User: The target is RelE, an addiction module toxin from candidate phyla bacteria, and the site is a strand with its neighbouring helices. The binder is a nanobody.

Target sequence: MSFNFRLIAAKNIYKSLSKIPLPWRERIVKAIDDLAYNPYRGEKLWREFIGKRKIRVWPYRIIYSVDEKRKIVYILDVGHRQGVYK

Starting nanobody: EVQLVESGGGVVQPGGSLRLSCAASGFTFSISIMYWYRQAAGIERELIASIISNGSTSYVDSVKGRFTISRDNSENTMYLQMNSLRAEDTGLYYCAKRELEDLGDGYEISPGGYVWGQGTLVTVSS

Co-folded model of the target and the binder:
């Protein structure tokens, strides 16, 4: 089975992943990989995050966007679910 | 070209110790997240440990307290110190990193893509 979307991670994603311990980091990595096959299963976001989507990998989440025309998923942020920190 | 070469495997008695090495080349080792995996016959590869650039480590429960991952960035080498070995630790041990392409302003991820070494065999038997 081939995947339909390219995955492009924002510059800081690997630094963010490096702060997340096992087994959660590997669960997040798998969830990111799966977005190449179906990027639309994530929850749509709104307001200042309009055009973006979220996948939860408790207690973390992945924020991403989809360029349907170019078949690209942009991984924008990975971190703890509560965005209160920034 | 990215290359990873494992060494240090061998035959050891239960309760014994081994130290594995992973020599790395072809990428900037000092900023990379590195992994150890193992594979018993007939089973999928199992992630066992990881180490990030600043030396912080993580382990799966089955090896915590017995295995220690470390890195020497000046030698481009990662290690796995294995103590209190058990028969269930028998298998082929691989070092690995994710396969990434640097685009300048980001990275392209190959889904499920890893760079693997050839593996080094650890046999724990009496």
């Amino acid at each position: 089975m081939s995947f339909n979307f390219r995955l492009i991670a924002a510059k800081n994603i690997y630094k963010s992943l490096s702060k997340i311990p096992l087994p959660w980091r590997e669960r997040i990595v798998k969830a990111i990989d799966d977005l190449a096959y179906n990027p639309y299963r994530g929850e749509k976001l709104w307001r200042e995050f309009i055009g973006k989507r979220k996948i939860r990998v408790w207690p973390y989440r992945i924020i991403y966007s989809v360029d349907e025309k170019r078949k690209i998923v942009y991984i924008l942020d990975v971190g703890h679910r509560q965005g209160v920190y920034k | 070209e990215v290359q990873l070469v494992e060494s240090g495997g061998g035959v050891v008695q239960p309760g014994g110790s081994l130290r594995l090495s992973c020599a790395a080349s072809g990428f900037t080792f000092s900023i990379s997240i590195m992994y150890w995996y193992r594979q018993a016959a007939g089973i999928e590869r199992e992630l066992i440990a990881s180490i990030i650039s600043n030396g912080s480590t993580s382990y799966v429960d089955s090896v915590k307290g017995r295995f220690t991952i470390s890195r020497d960035n000046s030698e481009n080498t990662m290690y796995l110190q294995m103590n209190s070995l058990r028969a269930e630790d028998t298998g082929l041990y691989y070092c690995a990193k994710r396969e990434l392409e640097d685009l300048g302003d980001g990275y392209e991820i190959s889904p499920g893509g890893y760079v693997w070494g050839q593996g080094t065999l650890v046999t724990v038997s009496s």

How should I read each step?

Model: Each is made from, and compared with, the best design so far. Numbering runs sequentially along each chain, not by an antibody scheme. All structures and binding outcomes here are computed predictions, with nothing measured experimentally.

User: Ser58 in CDR2 touches target Leu22 and hydrogen-bonds to its backbone. What does Ser58→Met do?

Model: Computed binding goes down. Methionine still touches Leu22 but loses the hydrogen bond, and its long side chain may fit poorly here.

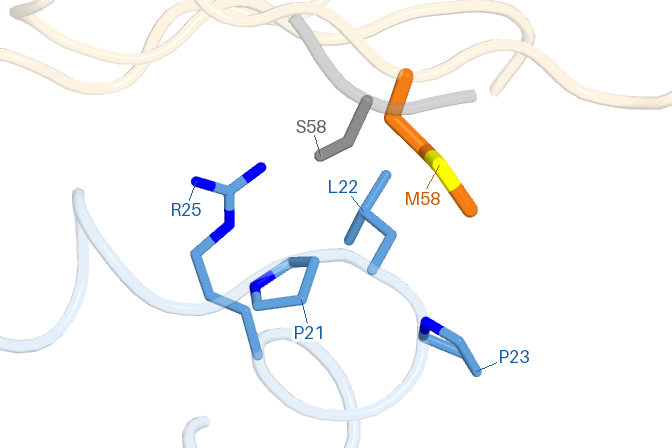
Ser58→Met near target Pro21, Leu22 and Arg25, with the old side chain gray, the new one orange and target residues blue. These views use one predicted model apiece and draw its polar contacts as dashes; the text goes by what most predictions agree on, which may be fewer bonds.

User: In CDR3, Leu100 rests against target Tyr14, and the Gly112 backbone hydrogen-bonds to target Asp33. What about Leu100→Asp/Gly112→Leu?

Model: The pair is predicted to be damaging. Asp100 keeps the Tyr14 contact and adds a hydrogen bond, but Leu112 loses the bond to Asp33. Position 112 may need glycine's compactness, though neither change is isolated.

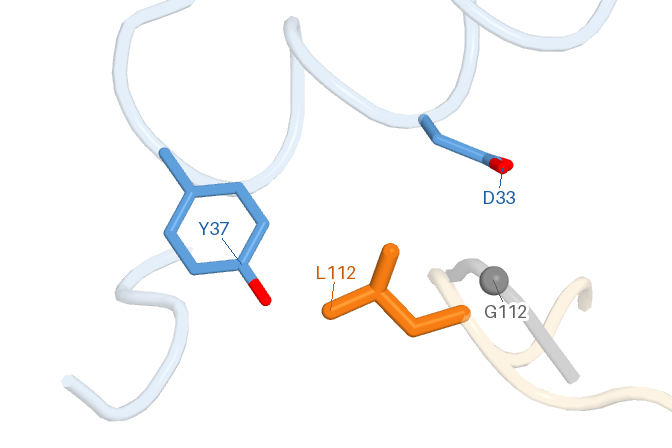
Gly112→Leu beside target Asp33 and Tyr37.

User: Ser56 has no stable target contact, while Ser58 bonds to target Leu22. How does Ser56→Leu/Ser58→Asn fare?

Model: It is predicted to be harmful. Leu56 finds no partner, and Asn58 touches target Pro21 and Leu22 without the hydrogen bond. Binder Pro111 also leaves target Phe3, so the new packing may not repay the losses.

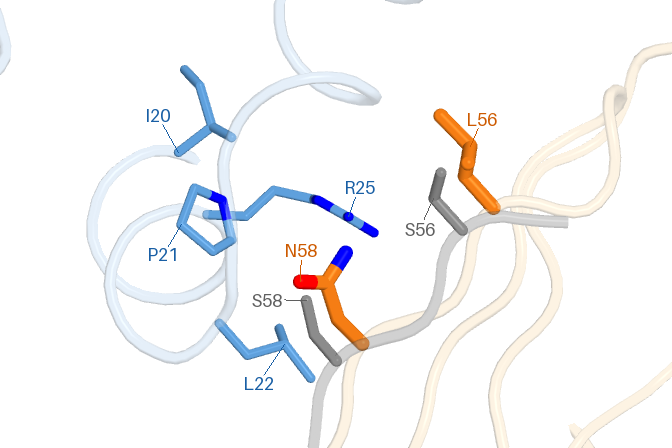
Ser56→Leu/Ser58→Asn with target Pro21, Leu22 and Arg25.

User: Ile33 in CDR1 touches target Ser18, and Gly106 in CDR3 grazes target Ala9, Ala10 and Lys11. What of Ile33→Glu/Gly106→Glu?

Model: Computed binding goes up, and both are carried forward. Glu33 forms a salt bridge with target Arg25, and Glu106 lies along target Ile8, Ala9 and Ala10. Binder Asp105 gains a backbone bond to Lys11, although binder Leu103 leaves Ile8. Charge pairing, a closer fit along the strand, or both could be responsible.

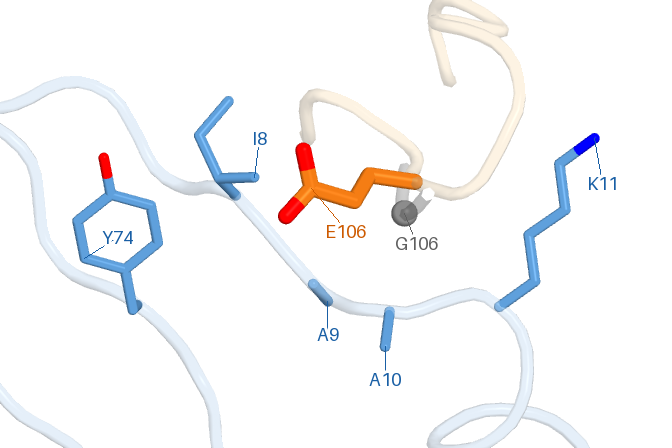
Gly106→Glu beside target Ile8, Ala9, Ala10 and Lys11.

User: Ile52 touches target Ser18, while Asn54 and Glu101 have no lasting partners. What follows from Ile52→Ala/Asn54→Asp/Glu101→Arg?

Model: This is predicted to be advantageous and becomes the best design so far. The contacts do not explain why: Ala52 and Asp54 make no steady contact, and Arg101 sits near the like charge of target Arg6.

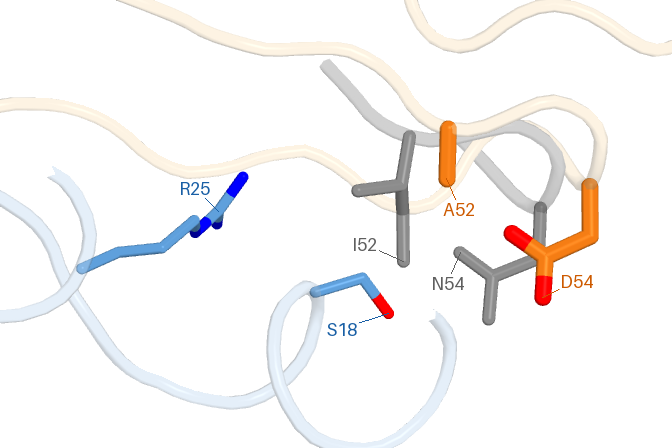
Ile52→Ala/Asn54→Asp with target Ser18 and Arg25.

User: Asp105 pairs backbones with target Lys11, and Glu108 forms a salt bridge with target Arg6. And Asp105→Gln/Glu108→Trp?

Model: Computed binding falls. Gln105 preserves the backbone bond, while Trp108 touches Arg6 without balancing its charge. The lost salt bridge is the likelier cause.

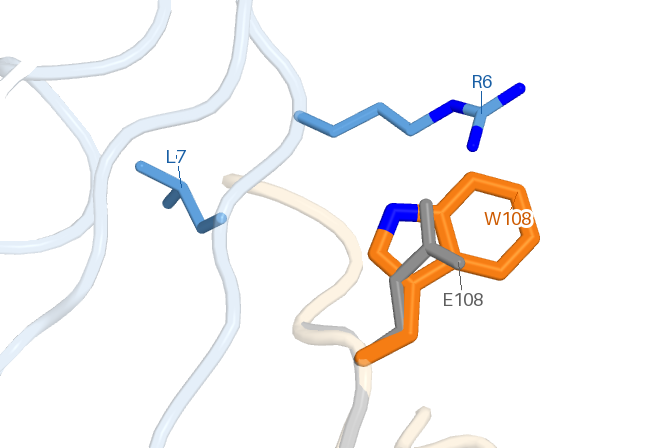
Glu108→Trp beside target Arg6 and Leu7.

User: Glu33 pairs with target Arg25, and Glu106 lies along the target strand. What does Glu33→Val/Glu106→Gly do?

Model: The step is predicted to be harmful. Val33 contacts target Tyr14 instead, Gly106 only skims the strand, and binder Asp105 loses its backbone bond. This suggests that at least one glutamate matters, without showing which.

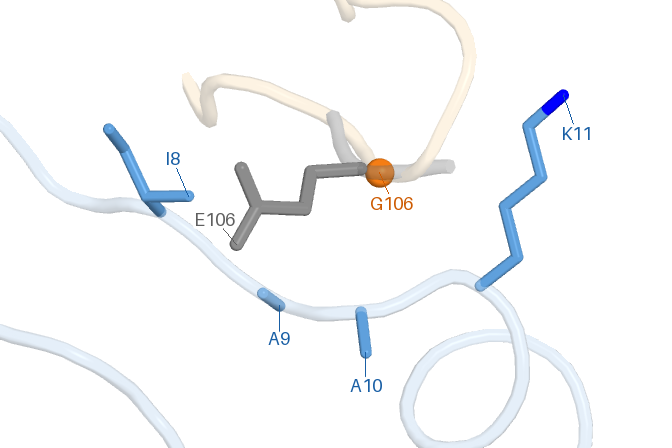
Glu106→Gly beside target Ile8, Ala9, Ala10 and Lys11.

User: Leu100 sits against target Tyr14. How about Leu100→Phe?

Model: Computed binding goes down. Phenylalanine also touches Tyr14, so the contacts give no clear reason; its rigid ring may fit less well.

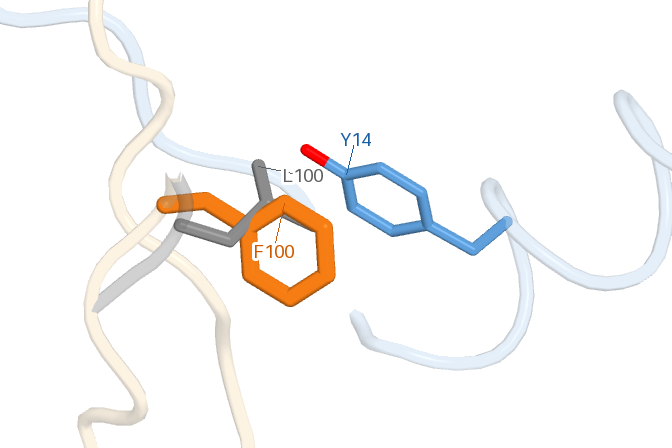
Leu100→Phe beside target Tyr14.

User: Glu106 contacts target Ile8, Ala9 and Ala10. What happens with Glu106→Asp?

Model: It is predicted to be tolerated, with no clear gain, so Glu106 stays. Aspartate touches the same residues, suggesting that the extra reach is unnecessary.

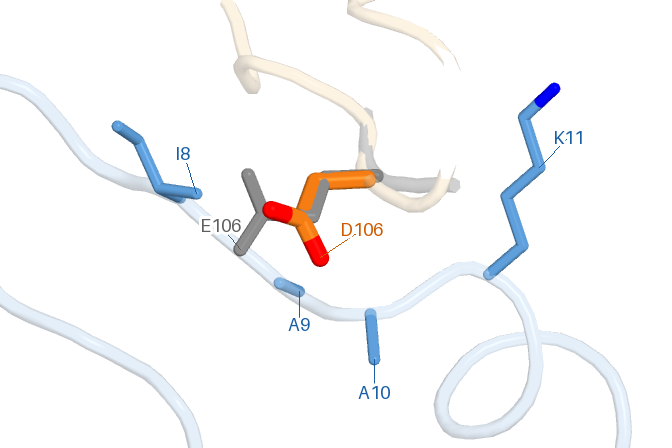
Glu106→Asp beside target Ile8, Ala9 and Ala10.

User: Tyr59 grazes target Leu22, Leu100 touches target Tyr14, and Ile109 contacts target Leu7 and Tyr14. What about Tyr59→Arg/Leu100→Ile/Ile109→Val?

Model: Together they are predicted to be damaging. Arg59 remains peripheral, Ile100 loses Tyr14, and Val109 keeps its backbone bond to Leu7 but no longer packs against it. Thinner hydrophobic packing is a plausible cause.

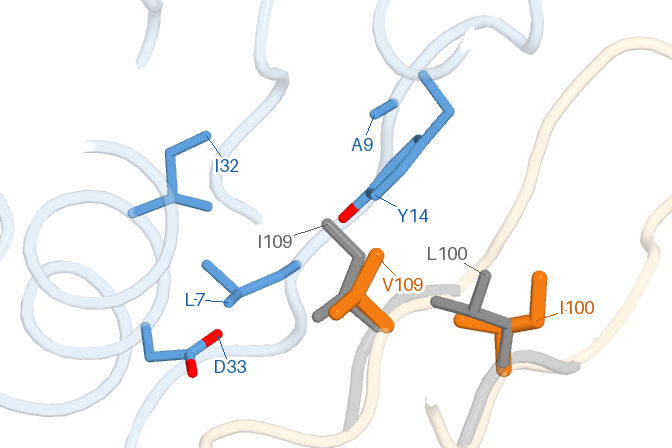
Leu100→Ile/Ile109→Val with target Leu7, Ala9 and Tyr14.

User: Tyr35 brushes target Arg25, and the Gly104 backbone bonds to target Lys11. How does Tyr35→Ile/Gly104→Arg fare?

Model: Computed binding is about level, and neither is kept. Ile35 loses a marginal contact, while Arg104 retains the bond, probably because it comes from the backbone.

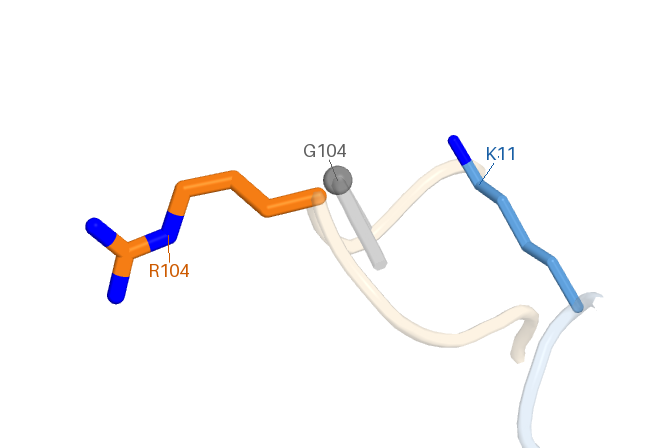
Gly104→Arg beside target Lys11.

User: Tyr114 in CDR3 only brushes target Val29. And Tyr114→His?

Model: That is predicted to be harmful. Histidine has no stable target contact, but so small a loss hardly explains the result. Tyrosine might help support the loop.

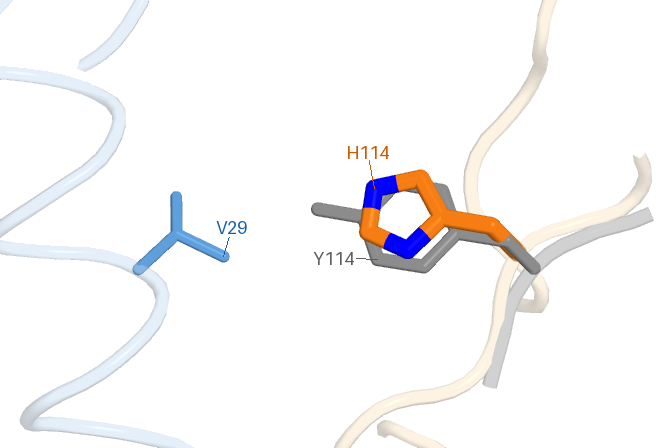
Tyr114→His near target Val29.

User: Gly104 bonds to target Lys11, and Glu108 pairs with target Arg6. Tyr107 bonds to the target's Ala9 backbone and touches its Lys11 and Tyr14. What of Gly104→Asp/Tyr107→Trp/Glu108→Trp?

Model: Computed binding drops sharply. The nanobody can no longer be placed reliably, so new contacts cannot be read. Adjacent tryptophans may disrupt the strand pairing, but no single change can be blamed.

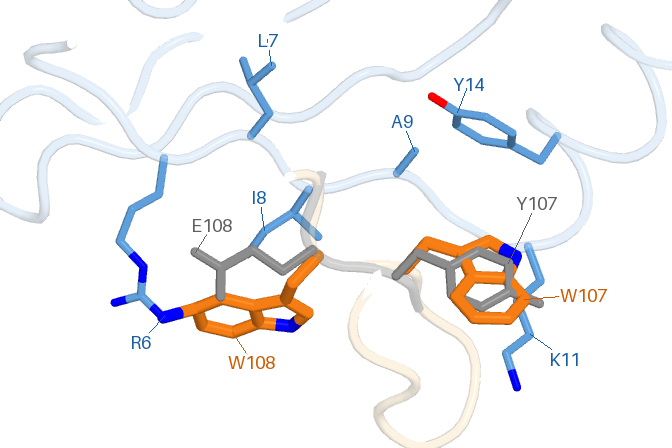
Tyr107→Trp/Glu108→Trp with target Arg6, Ala9, Lys11 and Tyr14.

User: Ser56 still lacks a partner, and Ser58 bonds to the target's Leu22 backbone. What does Ser56→Ile/Ser58→Asn do?

Model: It is predicted to be harmless but no better, and is not kept. Ile56 touches target Lys19, Asn58 bonds to the target's Ser18 backbone and touches Leu22, and binder Asp54 pairs with target Lys15. These contacts may merely offset the one they replace.

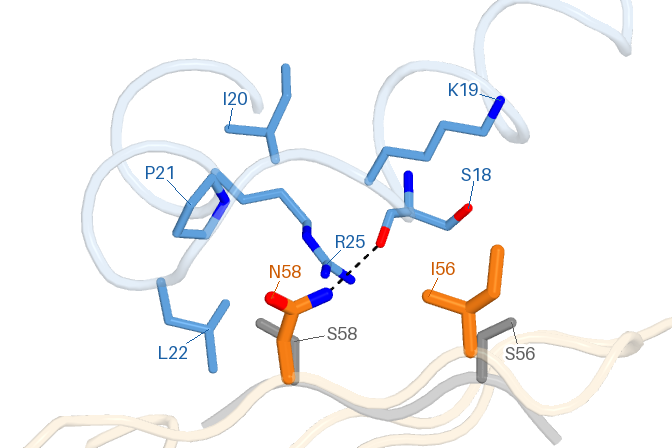
Ser56→Ile/Ser58→Asn with target Ser18, Lys19 and Leu22.

User: Arg101 lies near target Arg6, and Gly104 bonds to target Lys11. How about Arg101→Lys/Gly104→Ser?

Model: Computed binding hardly moves, so the best design so far stands. Lys101 has no steady contact, and Ser104 keeps the backbone bond. The nearby like charges apparently cost little.

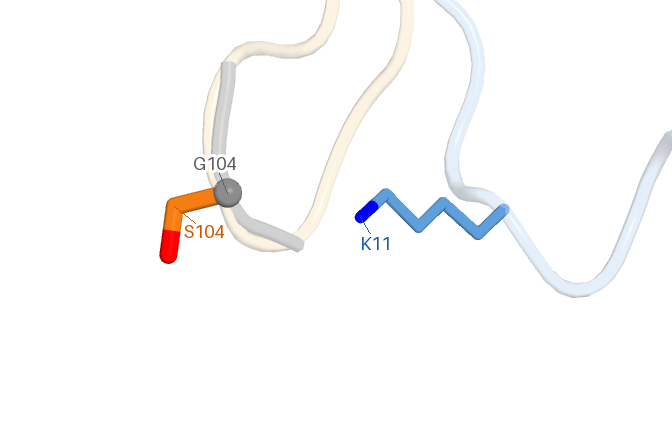
Gly104→Ser beside target Lys11.

User: Ser58 hydrogen-bonds to the target's Leu22 backbone. What happens with Ser58→Ala?

Model: The change is predicted to be helpful and is carried forward. Alanine gives up the hydrogen bond and nestles against Leu22. Since methionine fared worse than serine, a side chain both small and nonpolar seems to suit this spot.

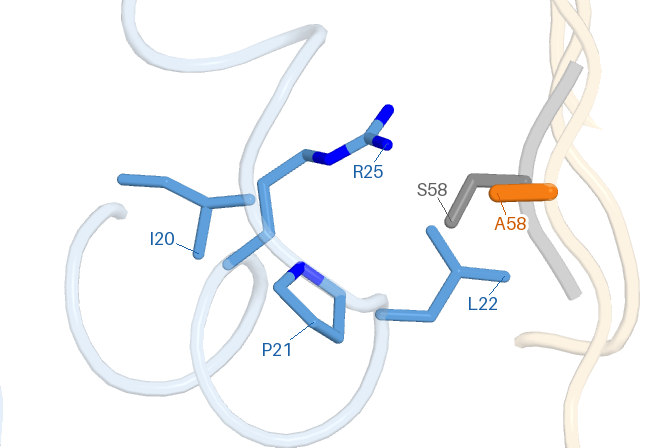
Ser58→Ala beside target Pro21, Leu22 and Arg25.

User: Ser50 in CDR2 hydrogen-bonds to target Arg25, and Tyr107 contacts target Ala9, Lys11 and Tyr14. What about Ser50→Glu/Tyr107→Phe?

Model: The pair is predicted to be severely damaging. Glu50 gains a salt bridge with Arg25 and touches target Leu22, while Phe107 keeps tyrosine's contacts, so the contacts do not explain it. Glu50 might crowd binder Glu33 around the same arginine, or the tyrosine hydroxyl might matter.

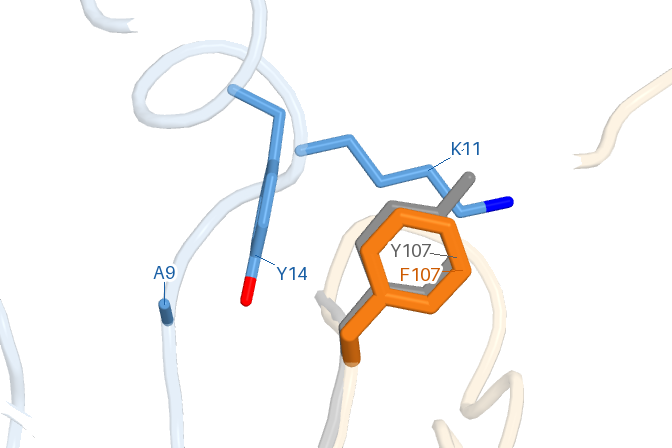
Tyr107→Phe beside target Ala9, Lys11 and Tyr14.

User: Which design is best overall?

Model: The one carrying Ile33→Glu/Ile52→Ala/Asn54→Asp/Ser58→Ala/Glu101→Arg/Gly106→Glu. Its computed binding is far better than the starting nanobody's, and its interface is confidently predicted.

Final nanobody: EVQLVESGGGVVQPGGSLRLSCAASGFTFSISEMYWYRQAAGIERELIASIASDGSTAYVDSVKGRFTISRDNSENTMYLQMNSLRAEDTGLYYCAKRELRDLGDEYEISPGGYVWGQGTLVTVSS

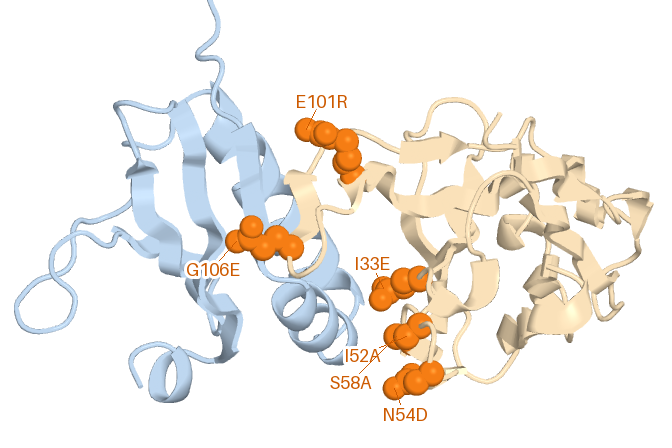
The final complex, with the target pale blue, the binder pale orange and side chains that differ from the start as orange spheres.

User: What does this target want from a binder?

Model: The predictions favor a CDR3 running along the target strand, with binder Asp105, Tyr107 and Ile109 pairing backbones with target Lys11, Ala9 and Leu7. Binder Leu100, Tyr107 and Ile109 supply hydrophobic surface around target Tyr14, while binder Pro111 and Gly112 fit against target Asp33.

They also favor complementary charges: binder Glu33 with target Arg25, Glu108 with target Arg6, Asp102 with target Lys11, and Arg98 with target Asp33, although the last two are never varied. Binder position 106 takes either acidic residue, and position 58 does best with alanine against target Leu22, the only gain traced to a single change.

They disfavor methionine at binder position 58, phenylalanine at 100 and histidine at 114. Combined changes also caution against tryptophan at 108, bulk at 112, glutamate at 50 and replacing Tyr107, which both of the largest predicted losses involve. Added contacts alone do not ensure better computed binding.